Substitutions in a minibinder against a Cytophagales viral A-type inclusion protein

The target was the viral A-type inclusion protein from Cytophagales.

Target sequence: MKYLTVMIVALMAAACSPKKQQTEEKPPADLKTQVMAVHDEVMPKMGELRTTQKELLAMADSSATDSVMAAKYQELATQIELANESMMDWMRKFNPNFEGSEEEVKAYLQDQLKGIKKVSDDMNNSLKAGREALED

Starting binder sequence: EIAKELVKFFLLYPGDPPEKPADFFYQLFVENLDDPDRLQETFDTIFIMAKVFYRRYKKNKNEENLKYAKRLVRYAKYIHFLLEDN

In silico complex, binder last:
Amino acid sequence: MKYLTVMIVALMAAACSPKKQQTEEKPPADLKTQVMAVHDEVMPKMGELRTTQKELLAMADSSATDSVMAAKYQELATQIELANESMMDWMRKFNPNFEGSEEEVKAYLQDQLKGIKKVSDDMNNSLKAGREALED
Amino acid sequence: EIAKELVKFFLLYPGDPPEKPADFFYQLFVENLDDPDRLQETFDTIFIMAKVFYRRYKKNKNEENLKYAKRLVRYAKYIHFLLEDN
């Protein structure tokens, strides 16, 4: 039986091949790594966001007789607060041990990746806007 | 109490970084951020485990251990910020 001989050689070749071929295609390791990479990159900015928020609120207080400037600083501080809360909410809901079929786990991680990317954008955008206002 | 969980961790996961121990410390971090009474204990636990992963990296040169050590240091830094911020 020629197929049996070919199958044995193929199995031995697969065993000698780097295991990364099978692990690279197994869900959801690559997606979860992507999710955590986004999280780990921006999560350290939560302290910087809080500091910037405090500075903006202090500027709003210092601008009490200029209602346009005070409102600007307060709005920027609000956007920072919303961004930090969105990271906290995402972290509370994310389940790194989500269980299901391969398709269910993949769909979950794809959805969570979209969510953490939105949080990342909100954190970076609110931080940038706040810092630019404080430089003026 | 946290020391007991650390002993269980070492007994269950003695090798190179299994994903589950890192997930455990992620969940520990998240669960305790809203509890000011637990921040110091949570910081101490996470920082100890960051050192454990770093020592494993120094011993076996597995970059995954360094990755997890850095992740836990980032968590510990944020908890430290919360402790200093009132």
């Amino acid at each position: 039986m020629k197929y049996l001989t070919v199958m044995i050689v193929a199995l031995m070749a697969a065993a000698c091949s780097p295991k990364k071929q099978q692990t690279e295609e197994k869900p959801p390791a690559d997606l979860k790594t992507q999710v955590m990479a986004v999280h780990d990159e921006v999560m350290p900015k939560m302290g910087e966001l809080r500091t910037t928020q405090k500075e903006l609120l202090a500027m709003a207080d210092s601008s009490a007789t200029d209602s346009v400037m005070a409102a600007k600083y307060q709005e920027l501080a609000t956007q920072i607060e919303l961004a930090n809360e969105s990271m906290m909410d995402w972290m509370r809901k994310f389940n790194p041990n989500f269980e299901g079929s391969e398709e269910e786990v993949k769909a979950y991680l794809q959805d969570q990746l979209k969510g953490i990317k939105k949080v990342s954008d909100d954190m970076n955008n609110s931080l940038k806007a706040g810092r630019e206002a404080l430089e003026d | 109490e946290i020391a007991k969980e650390l002993v269980k961790f070492f007994l269950l996961y003695p090798g190179d970084p299994p994903e589950k121990p890192a997930d455990f410390f992620y969940q520990l971090f998240v669960e305790n951020l809203d509890d000011p009474d637990r921040l110091q204990e949570t910081f101490d636990t996470i920082f100890i485990m960051a050192k454990v992963f770093y020592r494993r990296y120094k011993k076996n040169k597995n970059e995954e251990n360094l990755k997890y050590a850095k992740r836990l240091v980032r968590y510990a830094k944020y908890i430290h910020f919360l402790l200093e911020d009132n």

All structures and binding outcomes described here were computed, not measured.

1. L33S replaced a leucine on binder helix 2 that rested against target M88. The variant's predicted binding underperformed the starting design, which was kept. Serine's contacts could not be placed reliably, but a small polar side chain probably covers a methionine less well than leucine does.

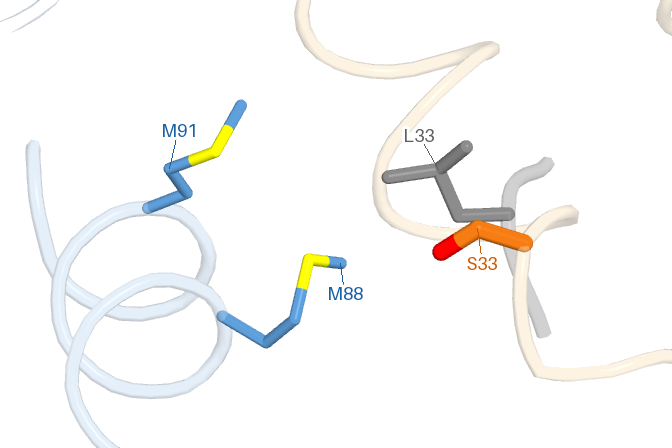
L33S beside target M88 and M91, with the old side chain gray, the new one orange and target residues blue. These views use one predicted model apiece and draw its polar contacts as dashes; the text counts only contacts that most of the models share.

2. D23E+R71K+R74W+Y78F altered binder helices 2 and 4. D23 had paired with target K32 and touched P96, while R71 had paired with target D40 and touched M36. R74 had reached the target's D40 backbone and P44, and Y78 had met target M46 and G47. The set was predicted to reduce affinity sharply and was dropped. No dependable complex emerged, so no single substitution could be blamed.

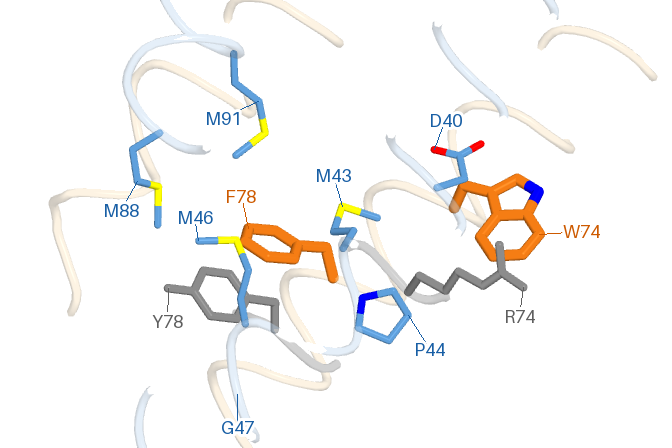
Y78F and R74W with target D40, M43, P44, M46 and G47.

3. In Y26F+Q27R+L33V+F81D, the old Y26 had lain among target M36, M91, F94 and P96, hydrogen bonding to the M91 backbone. Q27 had touched target P96, L33 target M88, and F81 target G47 and R50. Predicted engagement faded greatly, and the starting design stayed. The binding geometry was uncertain, though reduced hydrophobic bulk at binder positions 33 and 81 may have contributed.

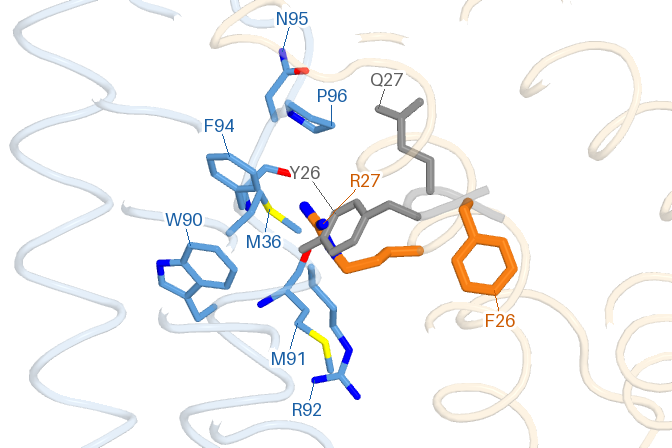
Y26F and Q27R with target M36, M91, F94 and P96.

4. V52Y+N60T+K67I changed residues on binder helices 3 and 4, none in consistent contact with the target. The variant's predicted binding far outperformed the start, making it the best design so far. I67 only grazed target D40. Elsewhere, binder K20 and Y75 gained hydrogen bonds to target N97 and H39, respectively, and binder Y78 reached target M43. The benefit may have been indirect, through better-seated helices, and could not be assigned to one substitution.

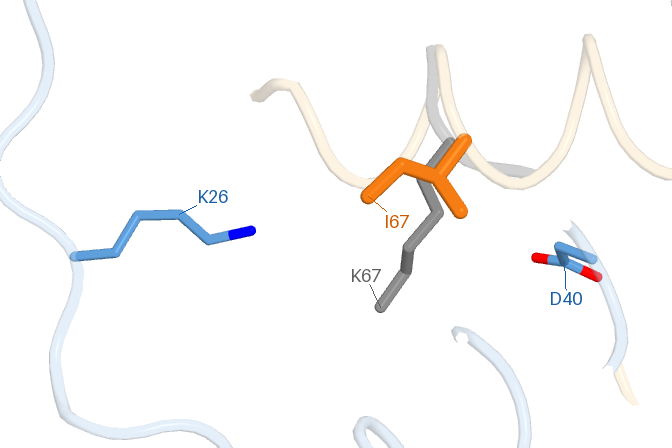
K67I near target K26 and D40.

5. R55F+R71K+F81D involved R55, which had no regular target partner, R71, which met target M36 and D40, and F81, which covered target G47 and R50. The change was computed to be strongly affinity-reducing and was discarded. No trustworthy arrangement was obtained. R71K and F81D had each appeared in an earlier losing set, which cast suspicion on both without isolating either.

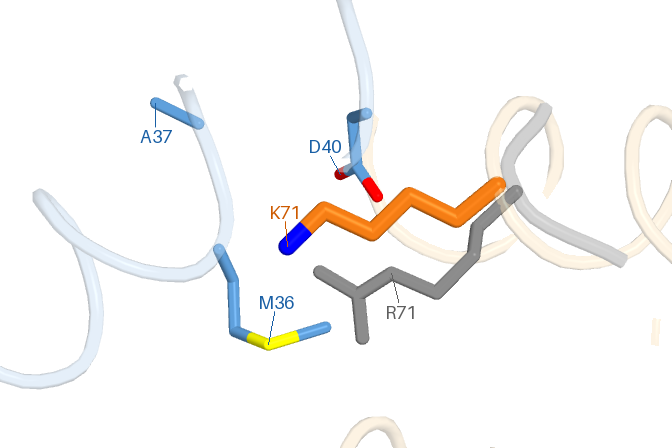
R71K near target M36, A37 and D40.

6. In F9K+D16Y+R38K+R74A, only R74 had held the target steadily, through the D40 backbone and P44. Predicted engagement intensified, and all four substitutions were carried forward. The binder shifted, with A74 still against target P44 but lacking the backbone hydrogen bond, and binder K20 lost its bond to target N97. A methyl group apparently sufficed beside the proline, but these contacts did not explain the gain.

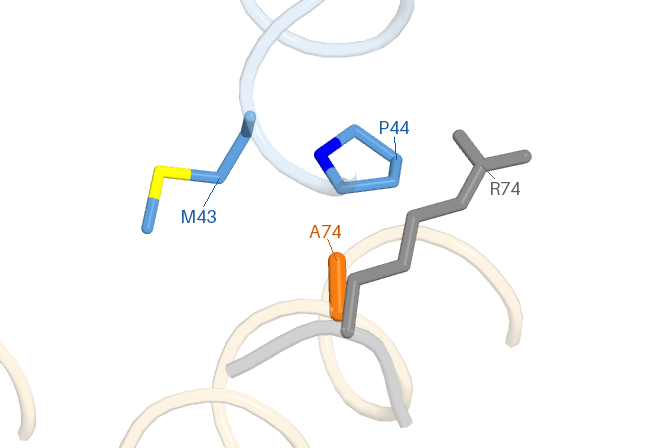
R74A beside target M43 and P44.

7. Y26F, now alone, removed the hydroxyl from a ring that contacted target M36, M91 and F94 and hydrogen bonded to the M91 backbone. Its modelled binding outperformed the best design so far, and it was adopted. F26 kept those neighbors and added target W90 and P96, while binder Y78 gained a hydrogen bond to target R50. With no hydroxyl to satisfy, the ring probably settled more fully into this nonpolar pocket.

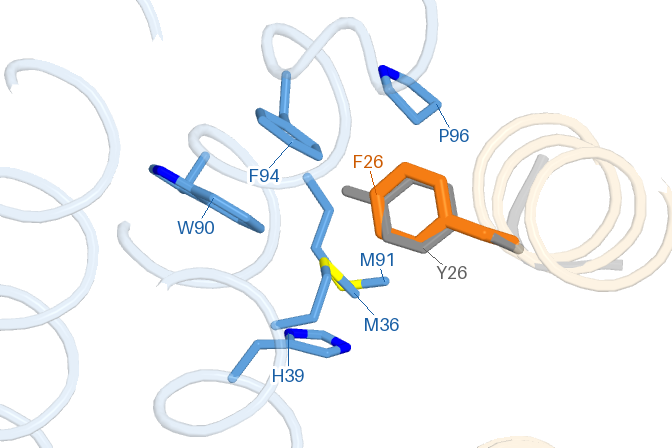
Y26F among target M36, H39, W90, M91, F94 and P96.

8. L6K put a charge on binder helix 1, where the leucine had no lasting target contact. It was predicted to reduce affinity and was not kept. The binder moved, but K6 also found no partner, so contacts left the loss unexplained. The leucine may have supported the binder's own fold.

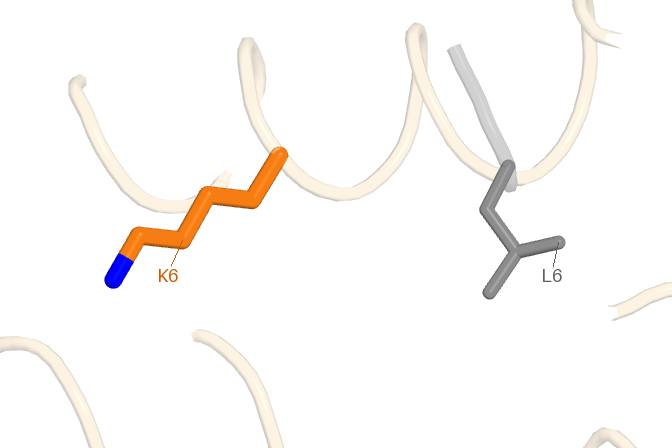
L6K, with no target residue near enough to draw.

9. Y78F trimmed a tyrosine that lay against target M43, M46 and R50 and hydrogen bonded to R50. Engagement was expected to remain steady, and tyrosine was retained. F78 lost the bond but reached target M88. Meanwhile binder F26 left target M36 and W90, and binder Y75 left target M91. The ring seemed to matter more than its hydroxyl.

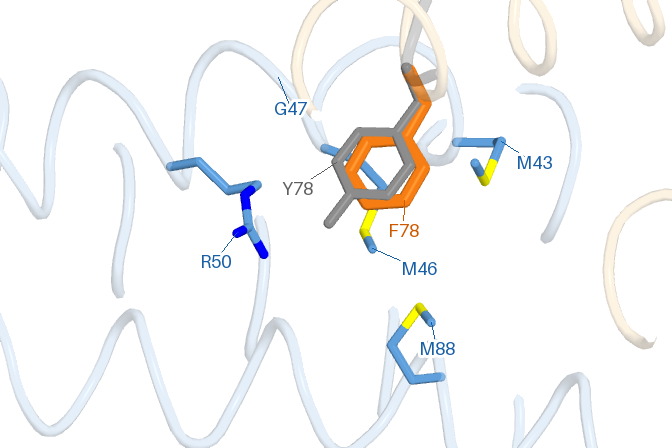
Y78F with target M43, M46, R50 and M88.

10. E1M+Y16D+F81Q changed two binder loop residues without stable target contacts, along with the ring covering target G47 and R50. Predicted binding underperformed the best design so far, which stood. Q81 hydrogen bonded to target T51 and the G47 backbone, and binder L82 reached target R50. However, binder E19 lost its salt bridge to target K32, and binder Y78 its bond to target R50. The new polar contacts apparently did not repay the set's costs.

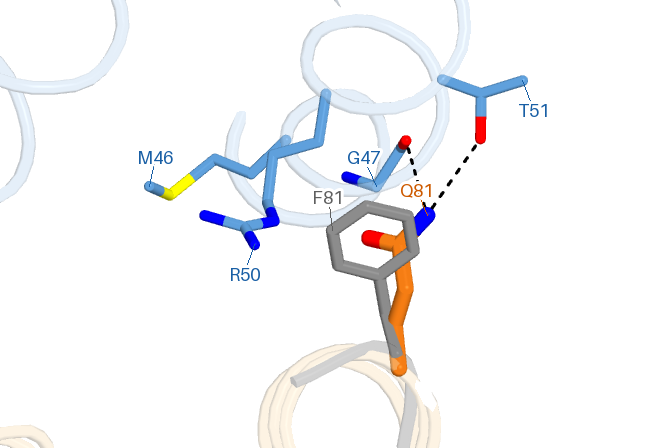
F81Q with target M46, G47, R50 and T51.

11. E84D shortened an acidic side chain on binder helix 4 that had no persistent target partner. The change was computed to be affinity-neutral and was not adopted. D84 also stayed out of the interface, plausibly leaving its length unimportant.

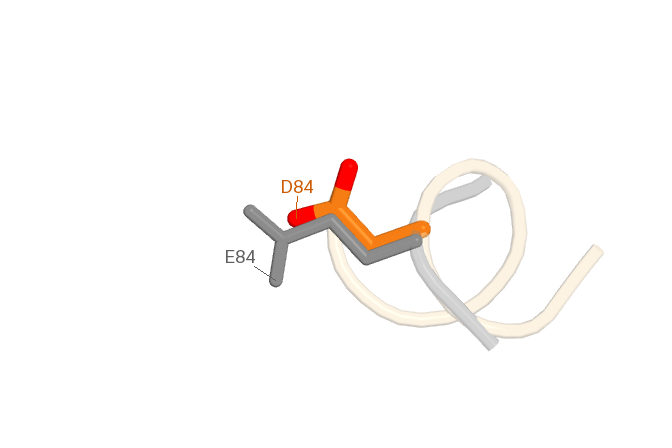
E84D, with no target residue within drawing distance.

12. E19Q+D23K+F26I+D34V replaced the acids paired with target K32 (E19 and D23) and target R92 (D34), plus the ring in the pocket around target M91. Modelled engagement faded steeply, and the set was rejected. Q19 and V34 held no partner, K23 kept only target P96, and I26 only target M91. Lost charge pairing and an underfilled pocket probably outweighed new contacts elsewhere with target M88 and N97.

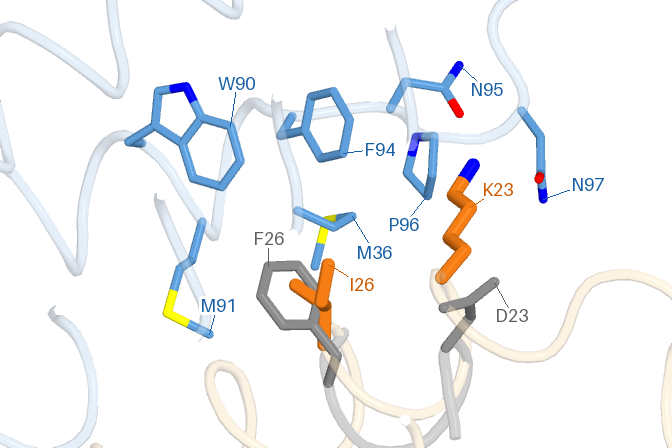
F26I and D23K with target M36, W90, M91, F94 and P96.

13. F25L+L28Y+Y54F exchanged residues on binder helices 2 and 3 that lacked regular target contacts. Predicted binding paralleled the best design so far, which was retained. The replacements made no lasting contacts either, and their largely hydrophobic character may have preserved the fold.

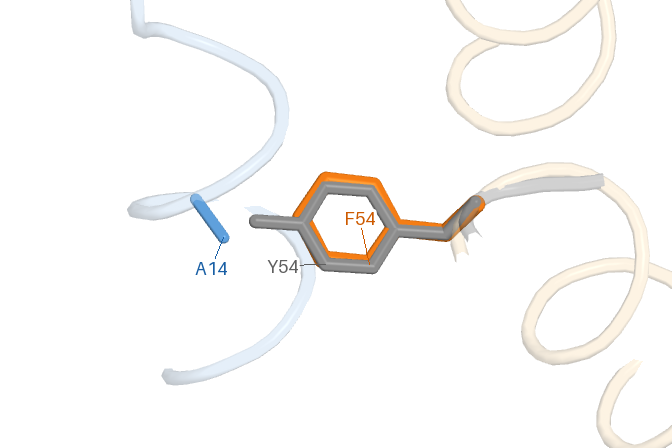
Y54F near target A14.

14. In D23V+K61E+A74I+Y75I, D23 had met target K32 and P96, K61 had no steady partner, and A74 had touched target P44. Y75 had hydrogen bonded to target H39 and lain against M43 and M91. The set was predicted to be severely affinity-reducing and was dropped. The complex could not be modelled with confidence, but losing the D23 charge or the Y75 ring was a plausible cause.

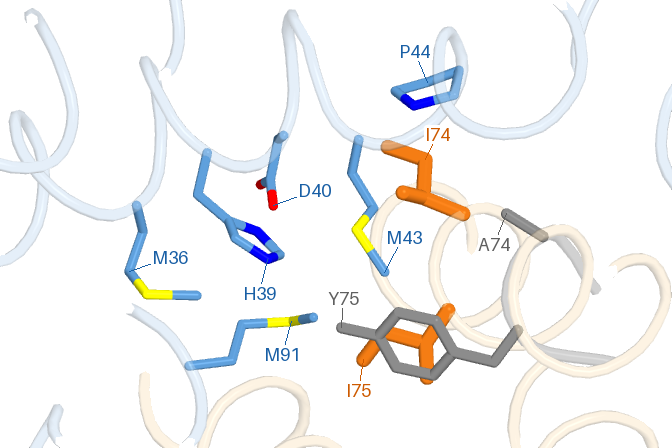
Y75I and A74I with target H39, M43, P44 and M91.

15. K20R+D23P+Q27R altered binder helix 2, where K20 by now bonded again to target N97, D23 paired with target K32, and both D23 and Q27 touched target P96. Predicted engagement fell away markedly, and nothing was kept. P23 still touched target P96, but R20 and R27 had no partners, and binder E19 also lost target K32. Proline removed a charge and may have distorted the helix.

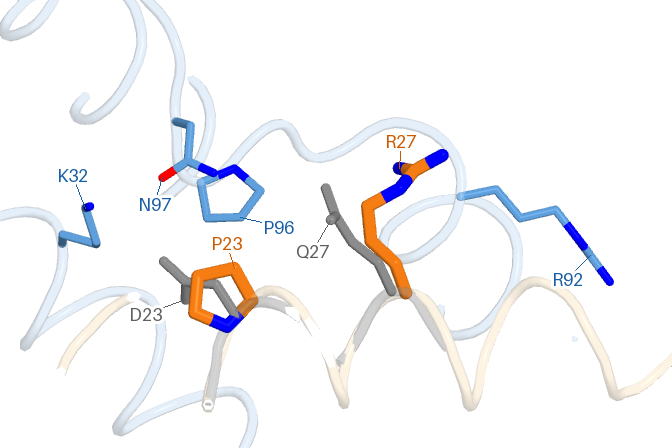
D23P and Q27R with target K32, R92, P96 and N97.

16. E63D+R71K+A74L changed E63, which sat outside the interface, R71, which met target M36 and D40, and A74, beside target P44. Computed binding fell far short of the best design so far, which stayed. K71 kept the salt bridge to target D40 but lost M36, and L74 spread across target D40, M43 and P44. Binder E19 lost target K32, which now faced the like-charged binder K20, and binder Y75 lost its bond to target H39. The shorter lysine or the branched leucine may have unseated the binder.

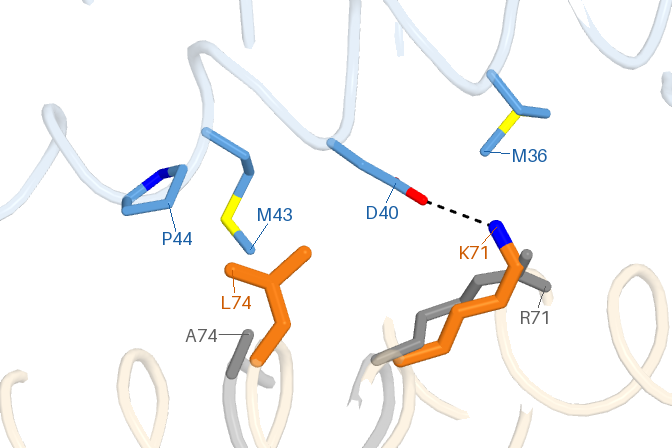
A74L and R71K with target M36, D40, M43 and P44.

17. E63I removed a charge from binder helix 4 at a site without sustained target contact. It was predicted to be affinity-neutral and was left out. I63 found no steady partner, suggesting a tolerant position.

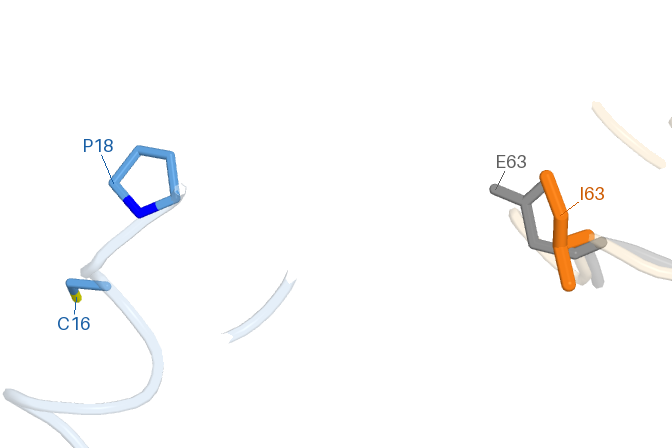
E63I near target C16 and P18.

18. K20L+F26M+E63M replaced the lysine bonded to target N97, the ring in the pocket around target M91, and the unengaged E63. Predicted engagement faded, and the variant was set aside. L20 and M63 had no partners, while M26 reached target M36, H39 and M91 but not W90, F94 or P96. Binder E19 also lost target K32. A flexible chain probably filled the pocket less well than a flat ring, though K20L may have shared the cost.

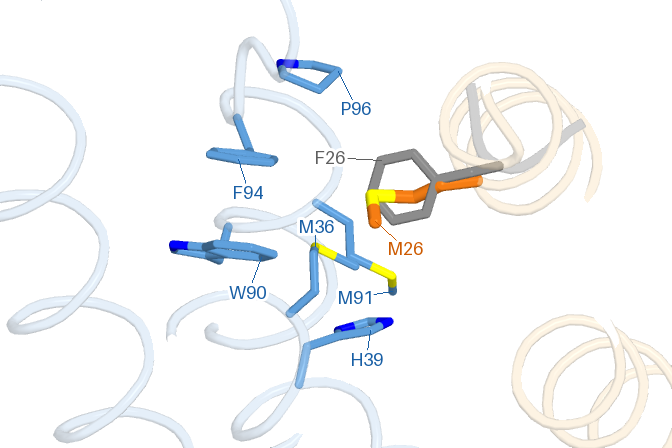
F26M among target M36, H39, W90, M91, F94 and P96.

19. Y75V replaced the tyrosine that hydrogen bonded to target H39 and rested on M43 and M91. Its predicted binding greatly underperformed the best design so far, and tyrosine stayed. V75 merely brushed target M43. The binder shifted, losing helix 2 contacts with target K32, P96 and M43 and picking up target L4, M7 and I8. Valine was probably too short for the site, and it offered no hydroxyl.

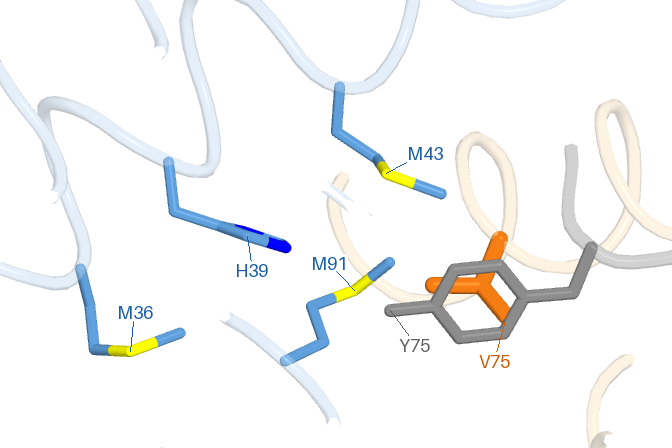
Y75V with target M36, H39, M43 and M91.

The best design overall was variant 7, carrying F9K+D16Y+Y26F+R38K+V52Y+N60T+K67I+R74A. Its predicted binding was far better than the start's, and its interface was modelled with confidence.

Final sequence: EIAKELVKKFLLYPGYPPEKPADFFFQLFVENLDDPDKLQETFDTIFIMAKYFYRRYKKTKNEENLIYAKRLVAYAKYIHFLLEDN

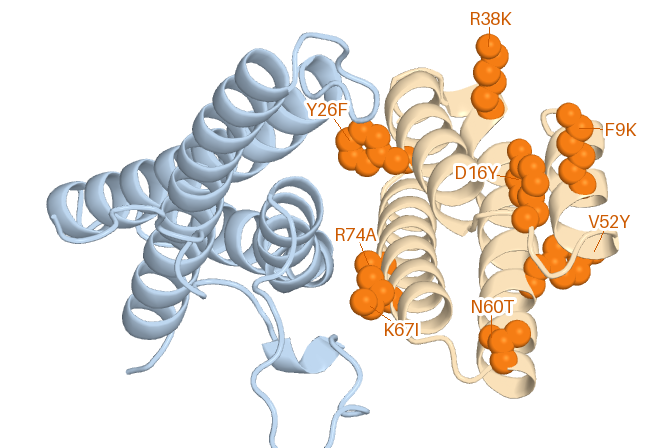
The final complex, with the target pale blue, the binder pale orange and side chains that differ from the start as orange spheres.

The predictions favored aromatic rings against this target's methionine-rich surface. The clearest evidence came from single substitutions. Binder position 26 did better with phenylalanine than tyrosine among target M36, W90, M91, F94 and P96. Binder position 75 strongly preferred tyrosine to valine beside target H39 and M43, and position 33 preferred leucine to serine at target M88. Either tyrosine or phenylalanine served at binder position 78. Binder F29, V30, A74 and F81 completed the nonpolar face.

Around that face, the favored design matched the target's charges: binder E19 and D23 with target K32, binder D34 with target R92, binder R71 with target D40, and binder D85 with target K54. None of these pairs was tested alone.

The predictions argued against shrinking binder Y75 or L33 and against lysine at binder position 6. Less certainly, because the substitutions came in groups, they disfavored a nonaromatic residue at binder position 26, a bulky hydrophobic one at 74, and replacing binder K20, D23, R71 or F81. Sites outside the interface also mattered, since the largest predicted gain came from changing residues that had held no steady contact with the target.